The target is a cadherin domain of human cadherin EGF LAG seven-pass G-type receptor 3: VASHYTGLVSEDAPPFTSVLQISATDRDAHANGRVQYTFQNGEDGDGDFTIEPTSGIVRTVRRLDREAVSVYELTAYAVDRGVPPLRTPVSIQVMVQDVNDNAPVF

The starting binder is an antibody Fv, numbered sequentially along its heavy (H:) and light (L:) chains, with target residues left unprefixed: VH: QVQLVQSGAEVKKPGSSVKVSCKASGGPFKKLTTHWVRQAPGQGLEWMGGIDPVKGTADYNQRFKGRVTITADESTSTAYMELSSLRSEDTAVYYCARGRSRRGFYIYFRYWGQGTLVTVSS VL: DIVMTQTPLSLSVTPGQPASISCRSSQSLLDEYNLNALHWYLQKPGQSPQLLIYFAKVLRSGVPDRFSGSGSGTDFTLKISRVEAEDVGVYYCMQSLQLPPTFGQGTKLEIK

Predicted starting complex, target first:
């Protein structure tokens, strides 16, 4: 599927840290136009992620805990202004990094 | 999807105890803490306590002064709340609720049981 | 314990009109990461409470975008841009910065 995104975020990243930005494909109605991005119930990592409806930027809501969840599988939707609205699913995988992953080791 | 199903309504006499169960399905039991919130008739919501099933330890609202015991059984995905030394003021609907709370102290309740009415009368 | 105070306690709204509910805490709800530990629930008649808004401003997925939350520190507001019949019920704010988590006394919203 062309609509699959992968992102990385540190478990100690502050609330509302940008992880990645999604963009609907040309097959969505209105060339580059009037889609809104949203998560559906339960597909936002149990509330750990939010998506900006206009820009498609995916952000954390709170600090994450890699020992609780190390990989998130999210589904966002690009929703057009059609009647009925077309909903295009976008798969997102977010990998949570240990706070010490980038620390030098001997 | 996560569902919480509570045990049925109970009628109790003053001085007795009640134990309410809350069975979780549709999600991993270990990922979520389980909390108990009560609502007296016509009144607001009051947190009683909660348990992290991984640690097995519970936190309690001091208002209940040791009358509440909260436990969890991972093998059956069920949490329990026992309230002892019942008084008429304990007549309420008792809700179980669950939310993600592994890191830090962000207790908020994404999933709620249907409630269990406990009536305490002579 | 942190005291949560809601105003108004009761609200009657003509369908299609806006509604606003205030929640004030006795101390700041900002944590060390500048996240407000303030959440909003709706209890519809005969139902369990349901989460609407968490961390003051984040809409739970599936909640209509006519709902919004704002505020920081000690003063918080839930707004409904256009009230619909399904919005009837009692709205509660709750802080979770400290144990015990505590609720406001509730705001009953009715259609009229």
């Amino acid at each position: 599927v062309a609509s699959h995104y992968t992102g990385l975020v540190s478990e100690d990243a502050p609330p509302f840290t940008s992880v990645l930005q999604i963009s609907a494909t040309d097959r969505d109605a209105h060339a580059n136009g009037r889609v809104q991005y949203t998560f559906q119930n339960g597909e936002d990592g149990d509330g750990d992620f939010t998506i900006e409806p206009t820009s498609g930027i995916v952000r954390t809501v709170r600090r994450l805990d890699r020992e609780a969840v190390s990989v998130y599988e999210l589904t966002a939707y690009a929703v057009d202004r059609g009647v009925p609205p077309l909903r295009t699913p976008v798969s997102i995988q977010v990998m949570v990094q240990d706070v010490n992953d980038n620390a030098p080791v001997f | 999807q996560v569902q919480l199903v509570q045990s049925g309504a109970e009628v109790k006499k003053p001085g007795s105890s009640v134990k309410v169960s809350c069975k979780a399905s549709g999600g991993p039991f270990k990922k979520l803490t389980t909390h108990w919130v009560r609502q007296a008739p016509g009144q607001g919501l009051e947190w009683m306590g909660g348990i992290d099933p991984v640690k097995g330890t519970a936190d309690y609202n001091q208002r209940f002064k040791g009358r509440v015991t909260i436990t969890a059984d991972e093998s059956t995905s069920t949490a329990y709340m026992e309230l002892s030394s019942l008084r008429s003021e304990d007549t309420a609907v008792y809700y179980c609720a669950r939310g993600r709370s592994r890191r830090g102290f962000y207790i908020y309740f994404r999933y709620w049981g249907q409630g269990t009415l406990v009536t305490v009368s002579s | 314990d942190i005291v949560m105070t809601q105003t108004p306690l009761s609200l009657s709204v003509t369908p299609g009109q806006p509604a606003s509910i205030s929640c004030r805490s006795s101390q700041s709800l900002l944590d060390e990461y500048n996240l407000n530990a303030l959440h909003w629930y709706l209890q519809k008649p005969g139902q369990s409470p349901q989460l609407l808004i968490y961390f003051a401003k984040v809409l739970r997925s599936g909640v209509p975008d006519r709902f919004s939350g704002s505020g920081s520190g000690t003063d918080f507001t839930l707004k409904i841009s256009r009230v619909e019949a399904e919005d009837v019920g009692v709205y509660y704010c709750m802080q979770s910065l400290q144990l015990p988590p505590t609720f406001g006394q509730g705001t009953k919203l009715e259609i009229k």

All structures and effects on binding described here are computational predictions, not measurements.

L:Leu35→Glu/L:Lys57→Val/L:Arg60→Tyr, set against the starting design as baseline, leaves a large predicted advantage with the baseline. L:Leu35 in CDR-L1 originally rests against Pro15, Phe16 and Arg62, while in CDR-L2 L:Lys57 meets Phe16 and L:Arg60 has no stable partner. The mutant cannot be placed reliably on the target. A carboxylate beside the nonpolar Pro15 and Phe16 is a plausible liability, although its effect is not isolated.

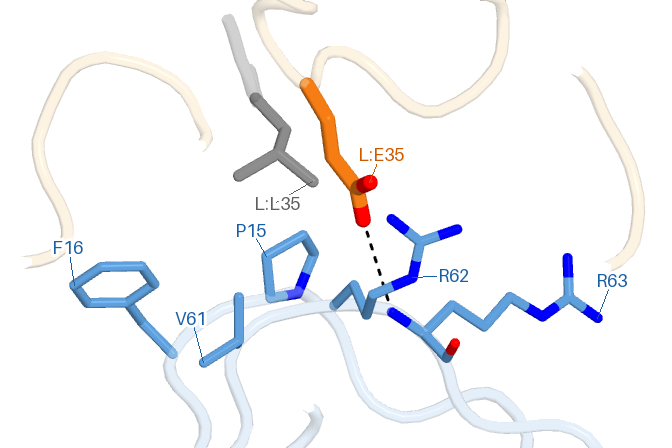
L:Leu35→Glu is shown near Pro15, Phe16 and Arg62, with the old side chain in gray, the new one in orange and target residues in blue. Each close-up shows one of several predicted models, with close polar atoms joined by dashes; the text counts only contacts that most of the models share.

With H:Arg103→His/L:Tyr54→Phe/L:Arg60→Lys, binding is expected to decrease relative to the baseline. Neither arginine engages the target consistently, whereas the framework residue L:Tyr54 lies against Gly47 and Val61 and hydrogen-bonds to the Gly47 backbone. Phenylalanine lacks the hydroxyl for that bond, which may explain the loss, but the mutant's binding geometry is too uncertain to confirm this.

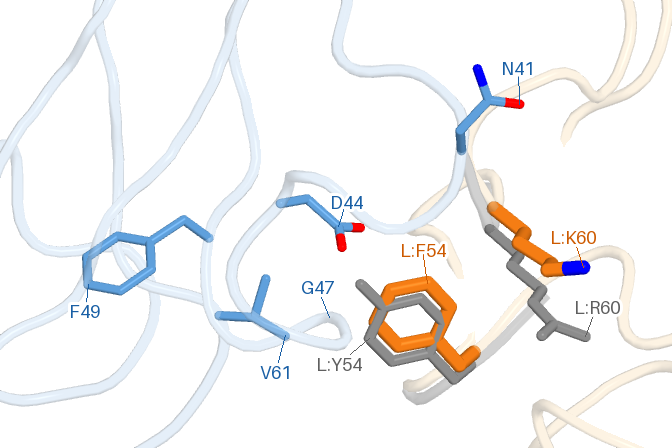
L:Tyr54→Phe/L:Arg60→Lys is shown with Asp44, Gly47, Phe49 and Val61.

Following L:Ser61→Arg, the modelled complex shows severely impaired binding. This CDR-L2 serine fits against Phe39 and Gln40 and hydrogen-bonds to Asp44. Arginine might seem a natural partner for the aspartate, yet no dependable bound arrangement emerges, suggesting that the site cannot accommodate so long a side chain.

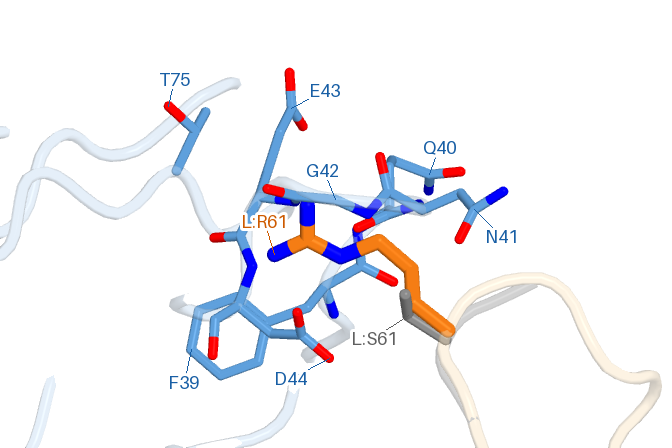
L:Ser61→Arg is overlaid on the baseline pose beside Phe39, Gln40 and Asp44.

Comparing H:Arg103→Lys/H:Tyr106→Arg/L:Ser61→Arg with the baseline, the prediction strongly favors the baseline. In CDR-H3, H:Arg103 has no lasting contact and H:Tyr106 only grazes Arg62, where a new positive charge could be repelled. The mutant's contacts are unresolved, but L:Ser61→Arg, already damaging alone, could account for the result.

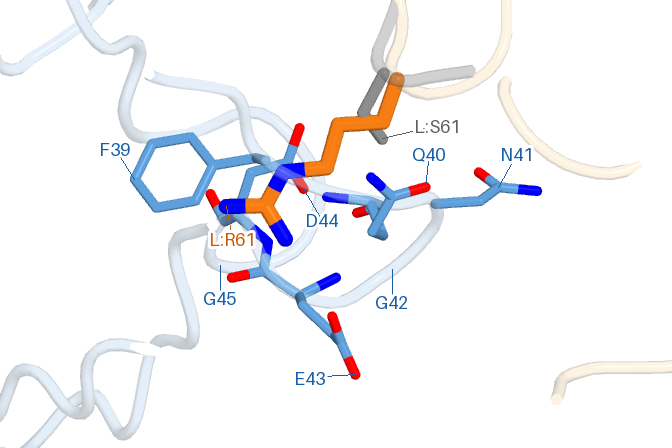
L:Ser61→Arg from this mutant is superimposed on the baseline pose near Phe39, Gln40, Asp44 and Gly45.

Once H:Arg100→Met/H:Arg102→Leu/L:Ser61→Arg is introduced, binding is expected to fall far below the baseline. In CDR-H3, H:Arg100 forms a salt bridge with Asp48 while lying against the like-charged Arg62, and H:Arg102 just brushes Asp65. Methionine would remove both the repulsion and the bridge. With no reliable pose and L:Ser61→Arg again present, the heavy-chain mutations cannot be judged separately.

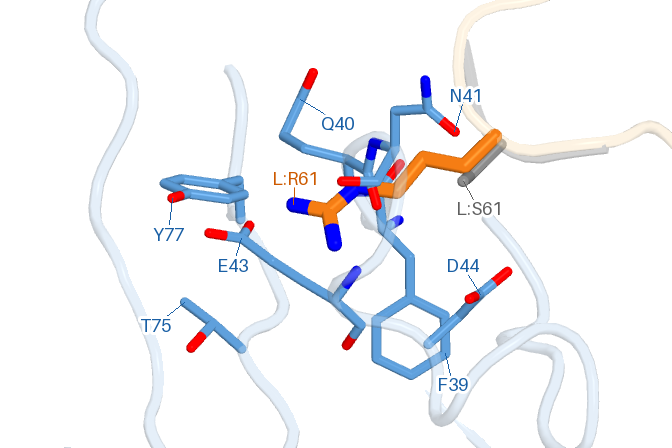
L:Ser61→Arg is placed on the baseline pose among Phe39, Asp44, Thr75 and Tyr77.

After H:Arg103→Asn/L:Lys57→Leu/L:Val58→His, the complex shows much weaker predicted binding. H:Arg103 has no regular contact to lose, but L:Lys57 leans on Phe16, and its CDR-L2 neighbor L:Val58 sits against Phe16 and Val61. A larger, more polar histidine may fit this hydrophobic patch poorly, though the mutations are not separated and the mutant's placement is uncertain.

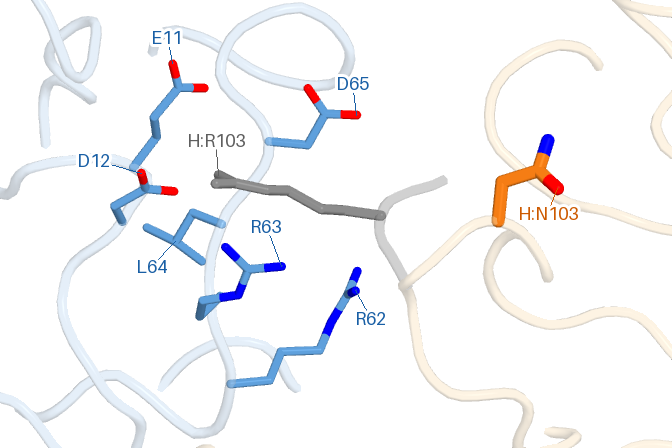
H:Arg103→Asn is overlaid on the baseline pose with Glu11, Asp12, Arg63 and Asp65.

L:Leu35→Val versus the baseline gives the baseline a large advantage in computed binding. Valine remains hydrophobic but is shorter and branches nearer the backbone, and the mutant finds no well-defined position on the target. Leucine's reach toward Pro15, Phe16 and Arg62 therefore seems to matter, with hydrophobicity alone being insufficient.

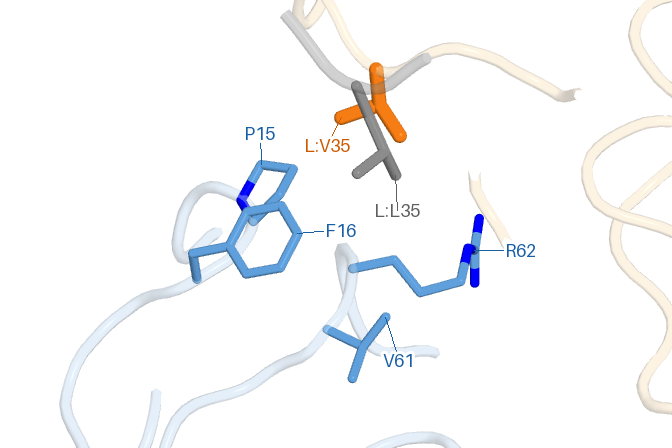
L:Leu35→Val is shown beside Pro15, Phe16, Val61 and Arg62.

With H:Lys31→Arg/H:Thr34→Ile/H:Arg102→Tyr, binding is expected to increase, and this mutant becomes the baseline. In CDR-H1, H:Lys31 only skims Ala68 and Val69, whereas H:Arg31 forms a salt bridge with Asp46; neither H:Thr34 nor H:Ile34 holds a contact. H:Tyr102 replaces a marginal approach to Asp65 with packing along Arg63, Leu64 and Asp65 and a hydrogen bond to Arg63. A neutral ring plausibly suits this arginine-bearing loop better than another positive charge.

Elsewhere, H:Arg100 gains a hydrogen bond to Tyr72, H:Tyr108 gains one to the Asp46 backbone, and H:Ile107 settles against Arg62, while L:Lys57 releases Phe16 and L:Ser61 releases Gln40. The benefit appears to come from broader heavy-chain engagement, but no single mutation can be credited.

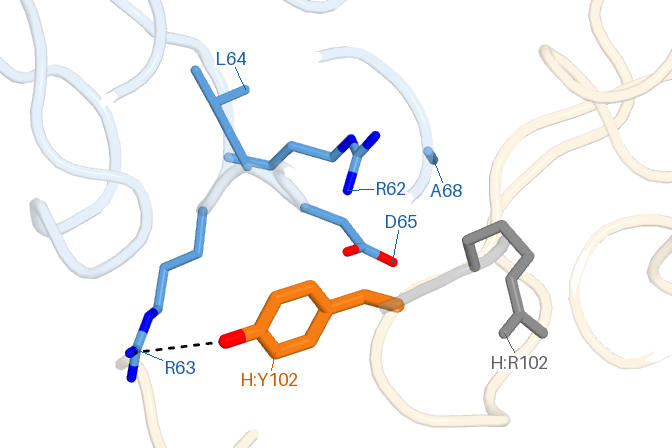
H:Arg102→Tyr is shown alongside Arg62, Arg63, Leu64 and Asp65.

Following L:Val58→Asn, modelled binding is greatly impaired relative to the new baseline. Asparagine is close to valine in size but would present a polar amide to Phe16 and Val61, and no trustworthy pose results. Together with the earlier histidine-containing mutant, this suggests that the position needs a nonpolar side chain.

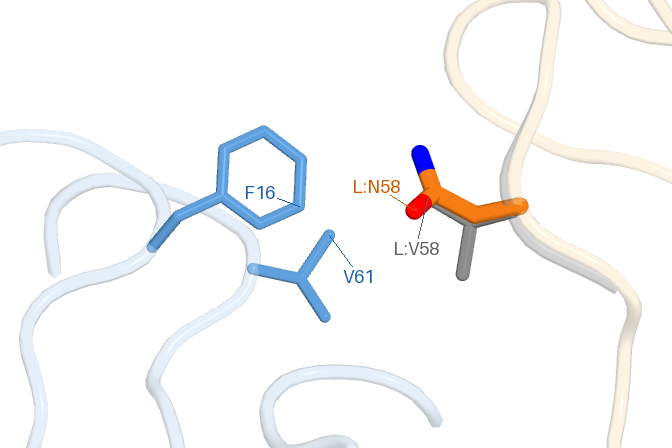
L:Val58→Asn is superimposed on the baseline pose next to Phe16 and Val61.

Between H:Arg100→Ser/H:Ser101→Glu/L:Tyr33→Arg and the baseline, predicted binding favors the baseline by a wide margin. H:Arg100 now bridges to Asp46 and Asp48, H:Ser101 lightly touches Arg62, and L:Tyr33 in CDR-L1 lies against Pro15 and Arg63, hydrogen-bonding to the latter. The mutant's interface cannot be defined, but losing the salt bridges, adding an acid near the aspartates and facing Arg63 with another arginine could all contribute.

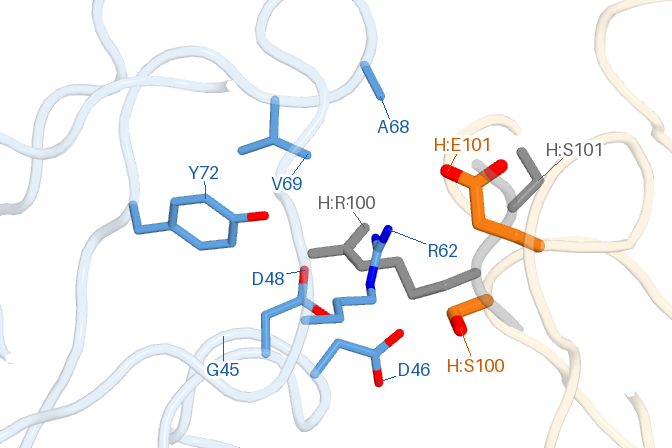
H:Arg100→Ser/H:Ser101→Glu is shown with Asp46, Asp48, Arg62 and Tyr72.

Once H:Tyr108→His is made, binding is expected to rise above the baseline, and the mutation is carried forward. The CDR-H3 tyrosine hydrogen-bonds to the Asp46 backbone, whereas histidine scarcely reaches that residue; meanwhile L:Lys57 regains its contact with Phe16. These changes do not readily explain the gain, although they indicate that the hydrogen bond is dispensable.

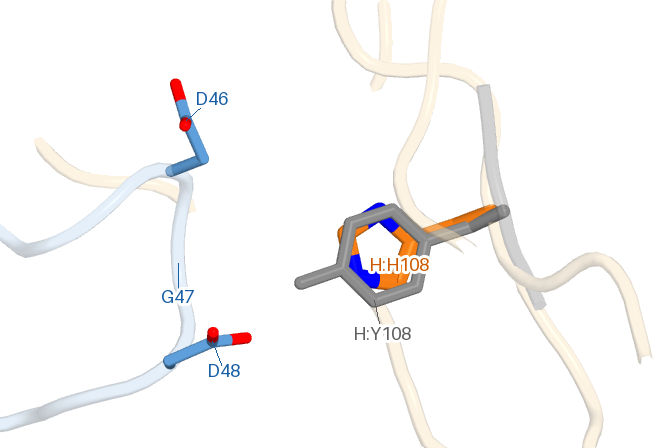
H:Tyr108→His is shown near Asp46, Gly47 and Asp48.

After L:Tyr33→Asp, the complex shows essentially unchanged predicted binding, and the baseline is retained. Aspartate preserves the tyrosine's packing against Pro15 and Arg63 and adds a salt bridge to Arg63, but L:Phe55 in CDR-L2 loses contact with Arg62. The new charge pair may be offset by that loss or by the cost of desolvating a carboxylate.

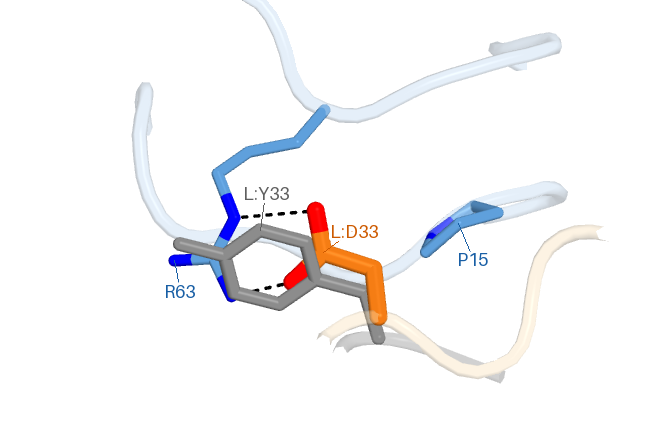
L:Tyr33→Asp is shown beside Pro15 and Arg63.

H:Pro28→Ile/H:Leu32→Tyr/H:Arg110→Phe, weighed against the baseline, leaves the predicted advantage with the baseline. In CDR-H1, H:Ile28 makes new contacts with Gly45 and Tyr72, but H:Tyr32 gives up the leucine's contact with Asp46. In CDR-H3, H:Phe110 rests on Asp46 and Gly47 without the arginine's salt bridge to Asp44 or hydrogen bond to the Asp46 backbone. Asp46 also exchanges H:Arg100 for H:Arg98 as a salt-bridge partner. Added nonpolar contact seems a poor substitute for polar pairing on this acidic loop, though no mutation is isolated.

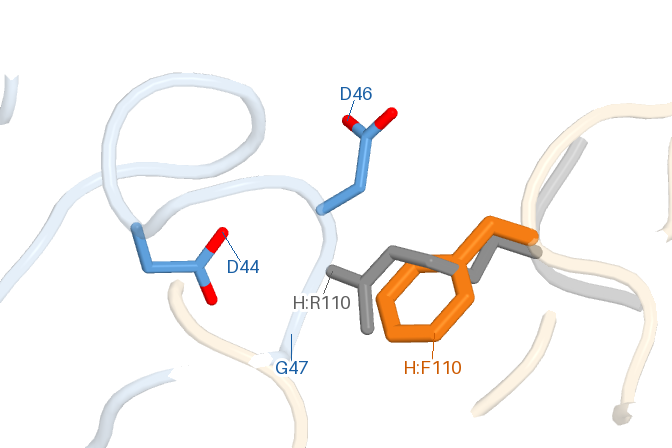
H:Arg110→Phe is shown with Asp44, Asp46 and Gly47.

With L:Tyr54→Arg, binding is expected to drop sharply from the baseline. Arginine keeps the hydrogen bond to the Gly47 backbone and adds one to that of Phe49, but the packing against Val61 disappears, as does the bond from H:Arg110 to the Asp46 backbone. The ring's fit and its apparent support of a neighboring contact seem to outweigh extra hydrogen bonding.

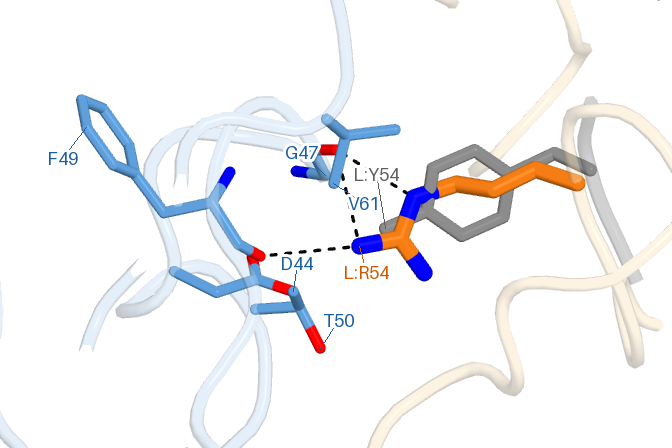
L:Tyr54→Arg is shown among Asp44, Gly47, Phe49 and Val61.

Following H:Tyr111→His/L:Tyr54→Phe/L:Phe55→Tyr, the modelled complex shows impaired binding. H:His111 in CDR-H3 loses the tyrosine's hydrogen bond to Asp46, L:Phe54 keeps its packing but not the bond to Gly47, and L:Tyr55 meets Val61 and Arg62 as before. Asp46 gains salt bridges from H:Arg98 and H:Arg110 while losing its bridge to H:Arg31 and its packing with H:Leu32, and H:Tyr102 replaces H:Ile107 against Arg62. The missing hydroxyls are a plausible cause, consistent with the earlier mutant containing L:Tyr54→Phe, but neither is tested alone.

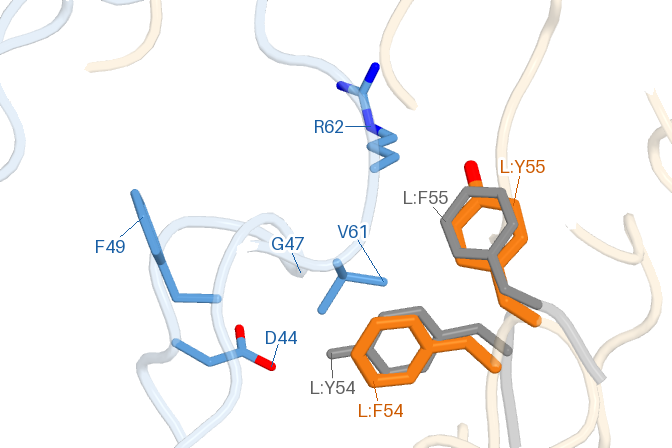
L:Tyr54→Phe/L:Phe55→Tyr is shown near Gly47, Val61 and Arg62.

The best design overall carries H:Lys31→Arg/H:Thr34→Ile/H:Arg102→Tyr/H:Tyr108→His and is predicted to bind far better than the starting design, with moderate confidence in its modelled interface. Its sequence is: VH: QVQLVQSGAEVKKPGSSVKVSCKASGGPFKRLTIHWVRQAPGQGLEWMGGIDPVKGTADYNQRFKGRVTITADESTSTAYMELSSLRSEDTAVYYCARGRSYRGFYIHFRYWGQGTLVTVSS VL: DIVMTQTPLSLSVTPGQPASISCRSSQSLLDEYNLNALHWYLQKPGQSPQLLIYFAKVLRSGVPDRFSGSGSGTDFTLKISRVEAEDVGVYYCMQSLQLPPTFGQGTKLEIK

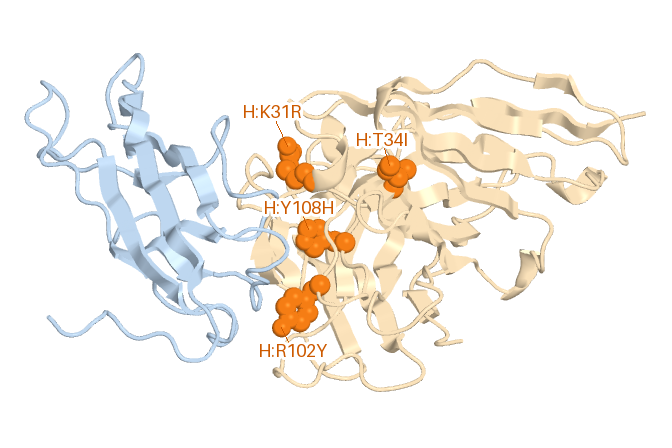
The whole final complex is shown with the target in pale blue, the binder in pale orange and the side chains that differ from the start as orange spheres.

The predictions favor a binder that meets the acidic loop from Asp44 to Asp48 with positive charges and hydrogen-bond donors. H:Arg31 pairs with Asp46, H:Arg100 with Asp46 and Asp48, and H:Arg110 with Asp44, while H:Tyr111 bonds to Asp46 and H:Leu32 lies against it. Tyrosine is preferred at L:54, where it both bonds to the Gly47 backbone and covers Val61. Histidine is favored over tyrosine at H:108, for reasons that remain unclear.

Around Pro15, Phe16 and the stretch from Val61 to Asp65, the predictions favor closely fitted nonpolar and aromatic side chains: leucine at L:35 and valine at L:58, accompanied by L:Phe55, H:Ile107 and H:Tyr102. L:33 accepts tyrosine or aspartate opposite Arg63, and a small serine suits L:61 beside Phe39. The predictions argue against arginine at L:54 or L:61, shortening L:35, making L:58 polar, and combinations that strip arginines from the contact with the acidic loop. An added salt bridge or hydrogen bond brings no expected gain in these mutants when it comes at the cost of the packing made by L:Tyr54 or L:Phe55.